Student: The target is ribosomal RNA large subunit methyltransferase H from Bacillota: MMHVHLIYVGEFSANYFAGAQSEYEKRLSGFAKVVSHPIKESPLPEKPAGGAIALALEKEATQILDVLGKLSACYKMSLCIEGRELSSLGLAQLMEDLPHQGYSSVAFAIGSSYGLSDRVVSACDRQLSFSKMTFPHQLMRVILTEQIYRAFSINAGRAYHK

The starting minibinder is: GLEEAFEEFQELMRSILEELRELAQDGDSEVPEVFSKLIDILDLHQEFSREFERGGPSDELKSAFRSFSASMSREVVEALTQ

Predicted structure:
């Protein structure tokens, strides 16, 4: 059974995000072992200067890289607006290929509203994007989880139909 | 053709946006269903994005797609962060 690691910065600000996340994680647990790694968001004032943002991202990066460095046989992806856009079918194919490439787990790193440090992005095997549209990072976390579930569902359907 | 398909996409996206606004106001609606519909639209948006980046569609239609995409992104953010 594939292990899916969700590494995310910060907490949900609304119950509907938390509720949706919980439901999709429950559905995903039917296909994979889901392991969540919450990262503490570094506090920033309402209109932070660029230097303060960079410092906050580096503190978060240290925590994220610690988690990633402890994972063996793991394919690592960062969720970035600049990443390669993948459709639901594209992600399904990527996930289906991972065991054949020697991976027993996959990790997805999702930053705060200010994104991820370049150190985290450089440590990942792929930068992933689901849309060119800009969505709140909390919504993107929910979207990611549903997309992973959908990818496993697609692959399970292929097995039954072929 | 493409212009008609884009109009249908716009209607779907607006309908989903209304459901998101209701979710943000009510809090107890069918949360996973609304997010699943939004995610279905993301695949369609990617298909349109690829088609509109090719050389076939008019500059006016390409501009309408980009403007619509940006507007919808802002409205989703506004609906969910009230």
């Amino acid at each position: 059974m594939m292990h899916v690691h969700l590494i995310y910065v910060g907490e949900f600000s609304a119950n509907y995000f938390a509720g949706a996340q919980s439901e999709y994680e429950k559905r995903l647990s039917g296909f994979a072992k889901v392991v969540s790694h919450p990262i503490k968001e570094s506090p920033l004032p309402e209109k932070p200067a660029g230097g303060a943002i960079a410092l906050a991202l580096e503190k978060e990066a240290t925590q994220i890289l610690d988690v990633l460095g402890k994972l063996s046989a793991c394919y690592k992806m960062s969720l970035c607006i600049e990443g390669r856009e993948l459709s639901s079918l594209g992600l399904a194919q990527l996930m289906e290929d991972l065991p054949h490439q020697g991976y027993s787990s996959v990790a997805f790193a999702i930053g705060s509203s200010y994104g991820l440090s370049d150190r985290v992005v450089s440590a990942c095997d792929r930068q992933l994007s689901f849309s060119k549209m800009t969505f709140p990072h909390q919504l993107m976390r929910v979207i990611l989880t549903e997309q992973i579930y959908r990818a496993f569902s697609i692959n399970a359907g292929r097995a039954y139909h072929k | 053709g493409l212009e008609e398909a884009f109009e249908e996409f716009q209607e779907l996206m607006r309908s989903i946006l209304e459901e998101l606004r209701e979710l943000a106001q009510d809090g107890d609606s069918e949360v996973p269903e609304v997010f699943s519909k939004l995610i279905d639209i993301l695949d369609l948006h990617q298909e349109f994005s690829r088609e509109f980046e090719r050389g076939g569609p008019s500059d006016e239609l390409k501009s309408a797609f980009r403007s619509f995409s940006a507007s919808m992104s802002r409205e989703v953010v506004e609906a969910l962060t009230q």

Tutor: All the structures and changes in binding here are computed predictions, not measurements.

Student: The first trial is V77P, in the binder's third helix, where valine rests against the target's P136. What happens?

Tutor: The substitution is predicted to be tolerated, with no real change, so the parent sequence stays as it is. Proline keeps the P136 contact and adds the target's F135, while binder M72 meets target M133. These gains may offset proline's usual cost in a helix.

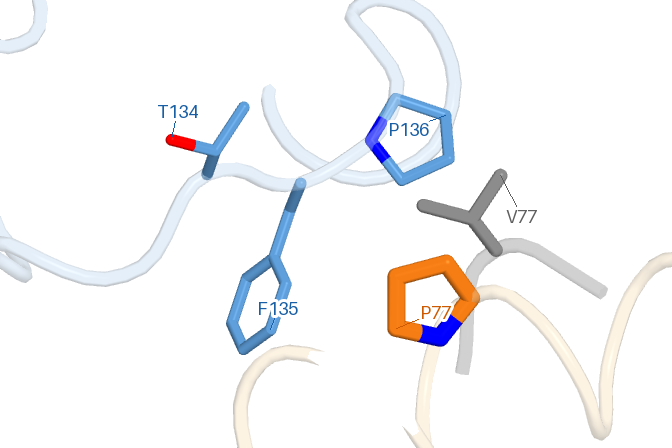
V77P, with the old side chain in gray, the new one in orange, and target residues T134, F135 and P136 in blue. Dashes in these pictures mark polar contacts in a single prediction; a bond that most other predictions lack is treated as absent in the text.

Student: What about H45D, in the second helix? The histidine lies against target M133.

Tutor: It is predicted to be advantageous, and the variant becomes the parent sequence. Aspartate still touches M133. Elsewhere, binder V31 gains target E23 and Y24, and binder F35 gains target Y16, while the binder's L23 and P32 lose contacts. A small acidic side chain may suit this spot, though the wider shift could also contribute.

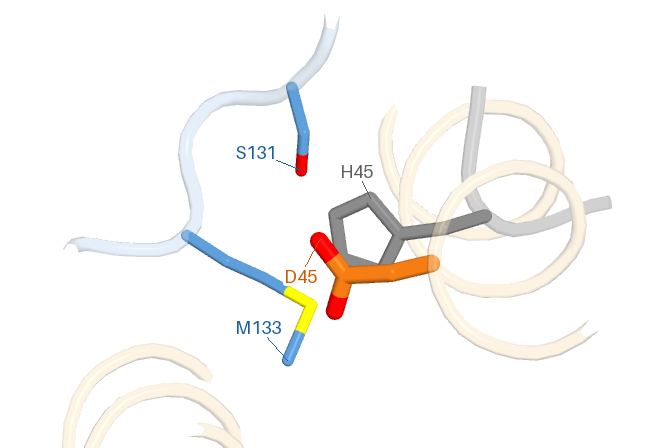
H45D beside target S131 and M133.

Student: L42F changes a second-helix leucine that sits among target S131, F135 and I143. How does it fare?

Tutor: Predicted affinity falls sharply, so leucine stays. The variant cannot be placed reliably on the target, which leaves its contacts unknown. A rigid aromatic ring is probably too bulky for this hydrophobic site.

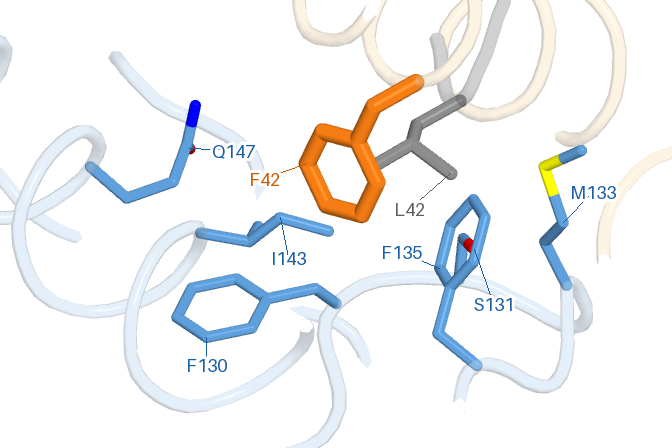
L42F among target residues including S131, F135 and I143.

Student: On the same helix, F35 touches target Y16, A20, Y24, L139 and V142. What does F35Y do?

Tutor: It underperforms badly in silico and is dropped. Tyrosine keeps those neighbours except L139. Its only addition is a hydroxyl, which may be costly to bury in a largely nonpolar pocket without a hydrogen-bond partner.

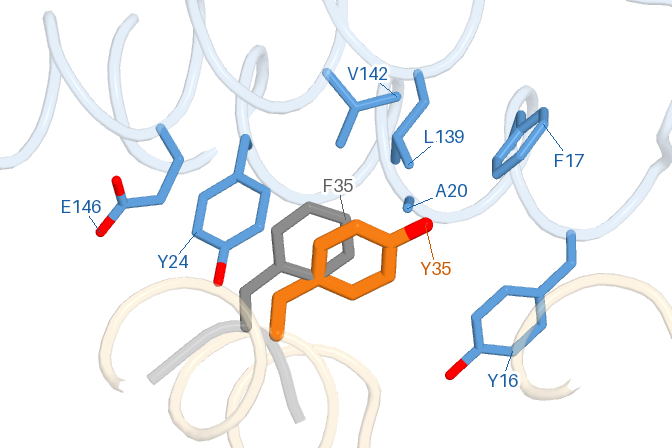
F35Y with target residues including Y16, A20, Y24, L139 and V142.

Student: And L38D, one turn along, where leucine contacts target I143?

Tutor: That is a far poorer predicted binder, and the parent sequence is unchanged. No dependable bound arrangement emerges. The likely difficulty is the cost of stripping water from a charged group to set it against a hydrophobic surface.

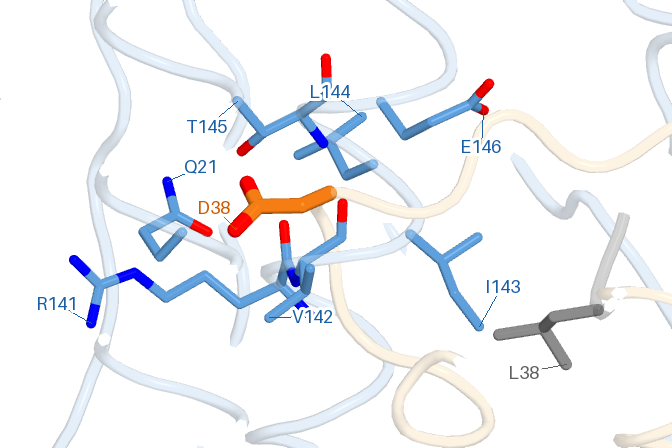
L38D laid onto the parent sequence's pose, near target V142, I143 and E146.

Student: The next trial combines P32Q, Q46R and L80Y. In the second helix, P32 grazes target Y24 and R27, while Q46 touches target E85 and hydrogen-bonds to the backbone of target F130. In the third, L80 lies against target Y16, F17 and L139.

Tutor: Together they are predicted to be severely damaging, and none is kept. The binder's position becomes uncertain. Arginine might disrupt the backbone hydrogen bond, or tyrosine might crowd the leucine's site, but the blame cannot be assigned to any one substitution.

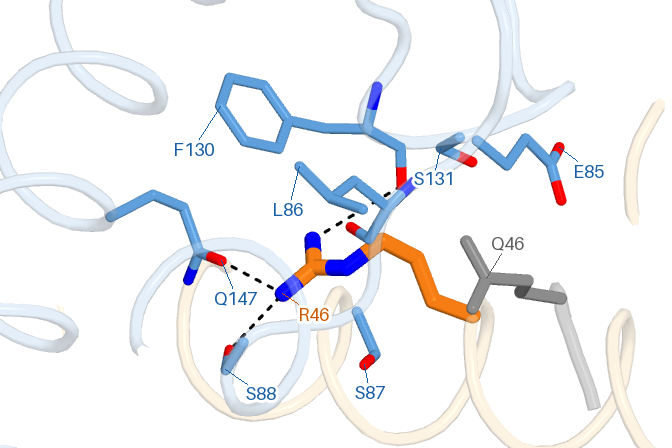
Q46R near target residues including E85, F130 and S131.

Student: What about L42I? The leucine still contacts target S131, F135 and I143.

Tutor: This variant outperforms the parent sequence in silico and replaces it. Isoleucine keeps F135 and I143 but gives up S131, and binder L38 now also reaches target F135 and L139. Isoleucine has leucine's size with different branching, which plausibly lets the helix settle against the hydrophobic patch without phenylalanine's bulk.

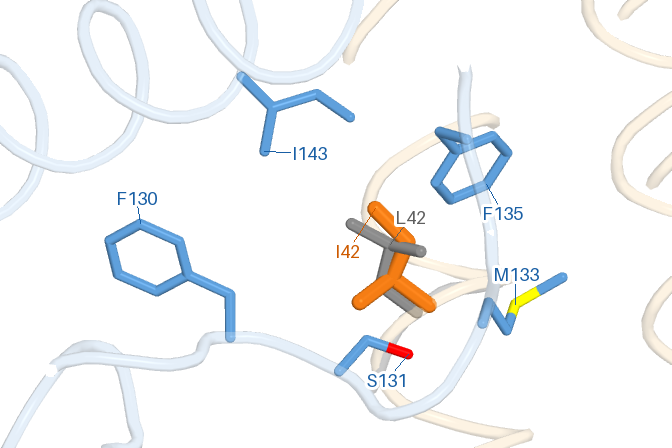
L42I with target residues including S131, F135 and I143.

Student: In the third helix, S73 hydrogen-bonds to the backbone of target T134 and touches target F135. How does S73A do?

Tutor: It is far inferior by the score, so the parent sequence stands. Alanine only brushes target M133 and T134. Binder D45 gains a hydrogen bond to target S131, and binder V31 loses target E23. In this sequence context, giving up both the serine's hydrogen bond and its F135 contact probably accounts for the drop.

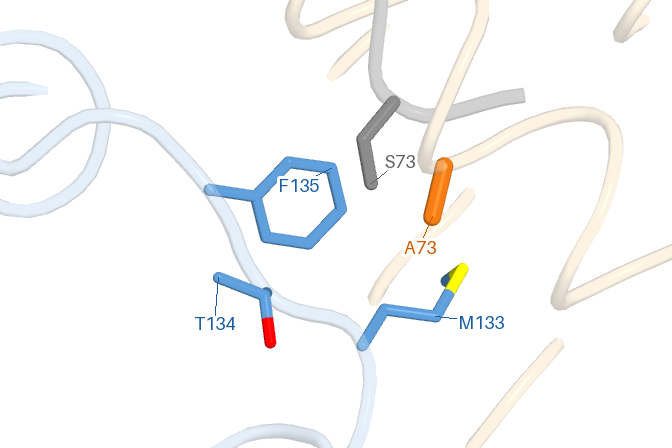
S73A beside target M133, T134 and F135.

Student: Now take I39V, S69M and S73H together. I39, in the second helix, contacts target E146. In the third, S69 skims target M133, and S73 has the same T134 bond and F135 contact.

Tutor: Predicted affinity falls steeply, and the set is discarded. Yet valine touches target E146, Q147 and R150, methionine rests on target M133, and histidine contacts target M133, T134 and F135 while keeping the backbone bond. Binder I41 does lose M133, but overall the contacts do not explain the result.

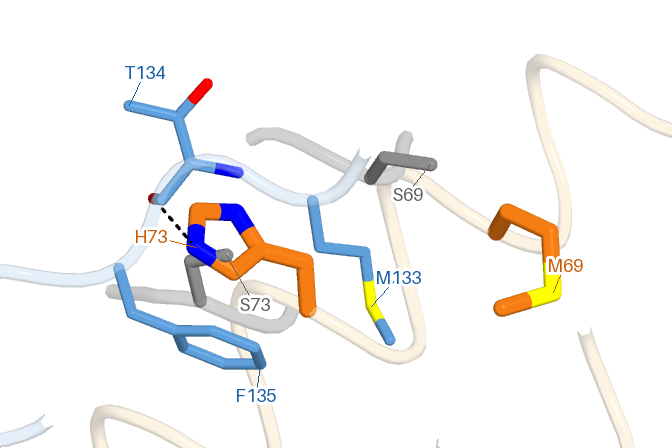
S73H and S69M beside target M133, T134 and F135.

Student: Binder L38 now lies against target F135, L139 and I143. What comes of L38F?

Tutor: It is predicted to be strongly damaging, so leucine remains. Phenylalanine touches the same residues, while binder D43 gains a salt bridge to target R150 and binder V31 loses target Y24. Being hydrophobic is apparently not enough here, and the larger ring may nudge the helix out of place.

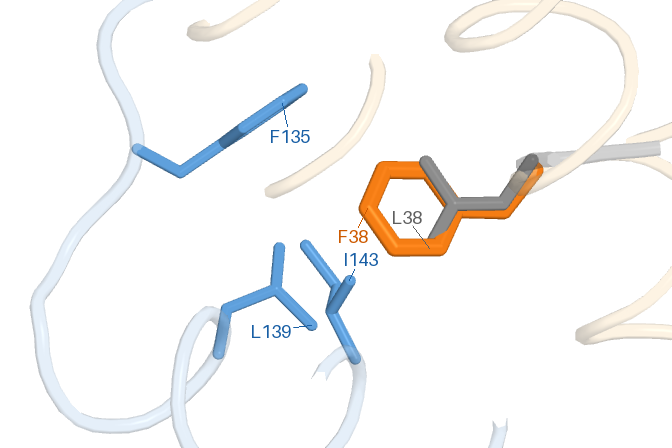
L38F against target F135, L139 and I143.

Student: How about P32F, V34Q and L38V, all in the second helix? P32 lightly touches target Y24 and R27, V34 just reaches target Y16, and L38 sits on target F135, L139 and I143.

Tutor: The combination underperforms by a wide margin in silico and is not kept. Its placement is too uncertain to read contacts from. Valine may be too short to fill the leucine's space, but either of the other substitutions could be responsible.

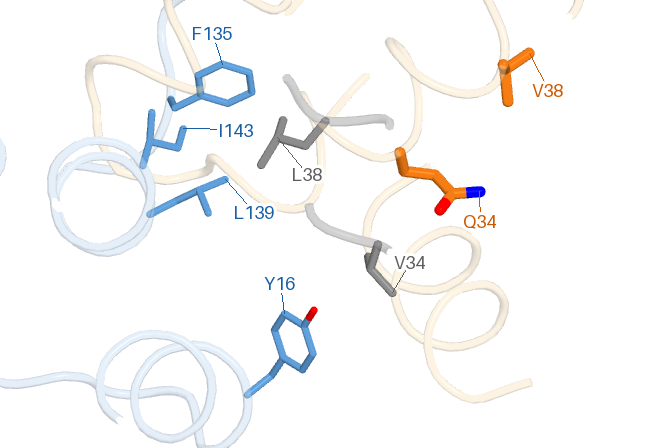
L38V and V34Q laid onto the parent sequence's pose, with target Y16, F135, L139 and I143.

Student: D45L replaces the binder aspartate that touches target M133. What is the prediction?

Tutor: It gives a much poorer predicted binder, so aspartate stays. Leucine also touches M133, while binder P32 gains target R27 and binder L38 loses target L139. Since histidine, aspartate and leucine all reach M133, that contact cannot explain their order. Aspartate's charge or small size may be what matters.

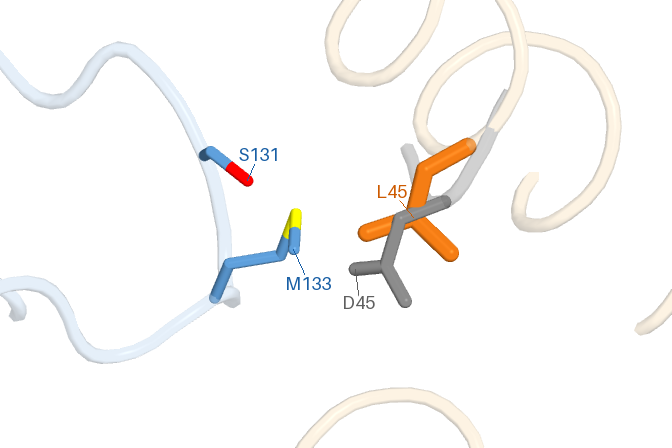
D45L beside target S131 and M133.

Student: Another trial joins L12R, S73A and V77E. L12, in the first helix, has no lasting target contact. S73 bonds to the target's T134 backbone and touches its F135, and V77 rests on its P136.

Tutor: This variant is superior by the score, and all three substitutions enter the parent sequence. R12 makes no consistent target contact, A73 sits against F135, and E77 keeps P136. Binder P32 gains target R27, and binder F35 gains target E146. S73A alone is predicted to be very damaging, so its companions seem to change its effect, perhaps by letting alanine stay on F135. No single substitution can take the credit.

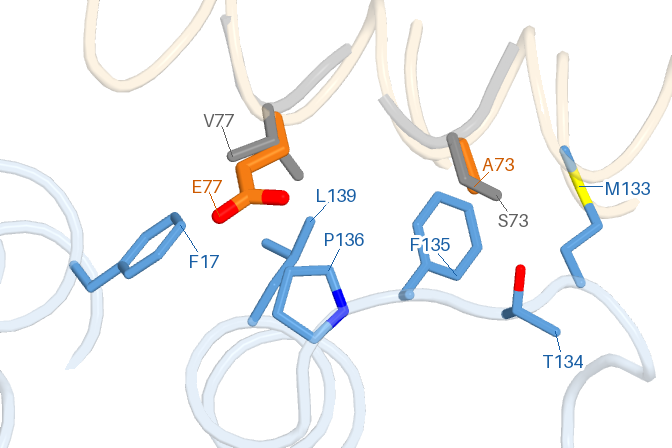
S73A and V77E with target residues including T134, F135 and P136.

Student: S36, in the second helix, has no stable contact with the target. What does S36G do?

Tutor: Predicted affinity falls, and serine is retained. Glycine makes no stable contact either, and binder F35 loses target E146. Glycine's flexibility may loosen the helix right beside that phenylalanine.

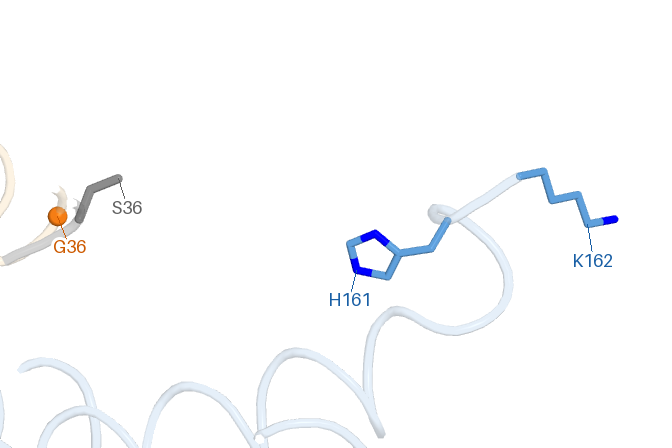
S36G with target H161 and K162.

Student: And S71E, at a third-helix serine that does not regularly touch the target?

Tutor: It comes out about level by the score and is not adopted. Glutamate also stays off the target, so the added charge probably sits in solvent.

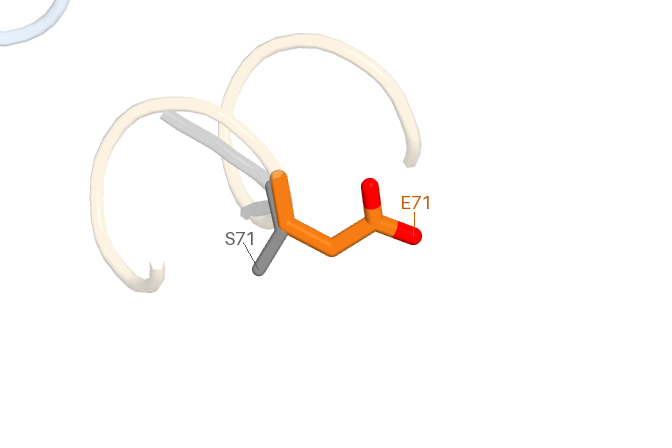
S71E, with no target residue close enough to draw.

Student: E22A removes a charge in the first helix, again from a residue without a persistent target contact. Does it matter?

Tutor: Predicted affinity is essentially unchanged, and the parent sequence keeps glutamate. Alanine does not engage the target either. Binder F35 loses target E146 here too, which suggests that this loss alone does not explain the S36G result.

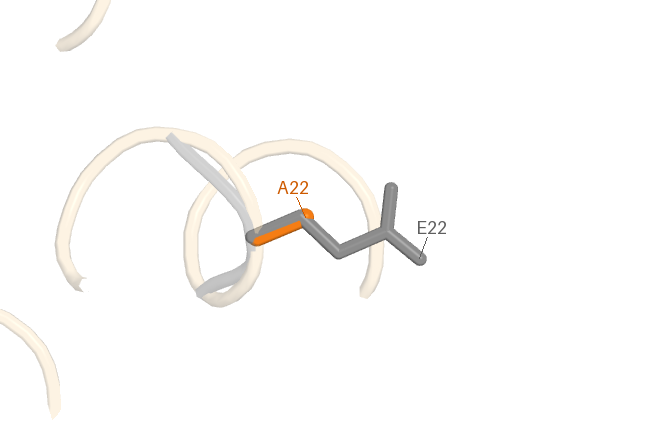
E22A, with no target residue near enough to show.

Student: What about V31P? This valine, early in the second helix, contacts target A20, E23 and Y24.

Tutor: It is predicted to be highly damaging, so valine stays. Proline touches target Y16 and A20, losing E23 and Y24. Binder P32 picks up target E23, binder D43 forms a salt bridge with target R150, and binder D45 hydrogen-bonds to target S131, while binder F35 loses target E146. Proline may reshape the start of the helix in a way that the new polar contacts cannot repay.

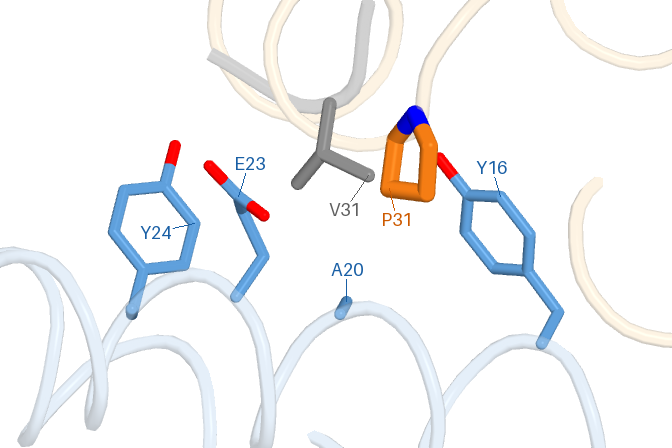
V31P against target Y16, A20, E23 and Y24.

Student: Which design is best overall?

Tutor: The one carrying L12R, L42I, H45D, S73A and V77E. It is a far better predicted binder than the starting design, with a confidently modelled interface: GLEEAFEEFQERMRSILEELRELAQDGDSEVPEVFSKLIDIIDLDQEFSREFERGGPSDELKSAFRSFSASMAREVEEALTQ

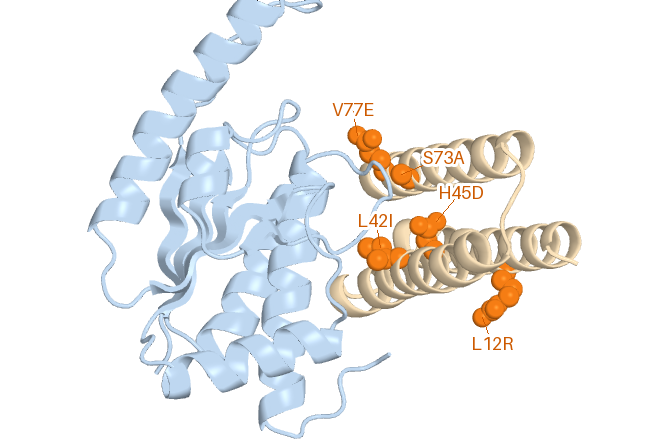
The whole final complex, with the target in pale blue, the binder in pale orange, and side chains that differ from the start as orange spheres.

Student: So what does this target want from a binder?

Tutor: The predictions favor a closely fitted hydrophobic face on the binder's second helix. Valine at 31 meets target A20, E23 and Y24, and phenylalanine at 35 fills the pocket around target Y24, L139 and V142. Leucine at 38 and isoleucine at 42 cover target F135 and I143. Further along, aspartate is favored at 45, beside target M133.

Binder I39 lies against target E146 and R150, Q46 bonds to the target's F130 backbone, and L80 meets target Y16, F17 and L139, though these positions are varied only in combinations. Binder A73 and E77 rest on the target loop at F135 and P136, and are favored as a set with R12.

The predictions argue against aromatic rings at binder positions 38 and 42, aspartate at 38, tyrosine at 35, leucine at 45, proline at 31, glycine at 36, and S73A on its own. They favor side chains that fit the space and preserve the second helix over ones that merely add contacts.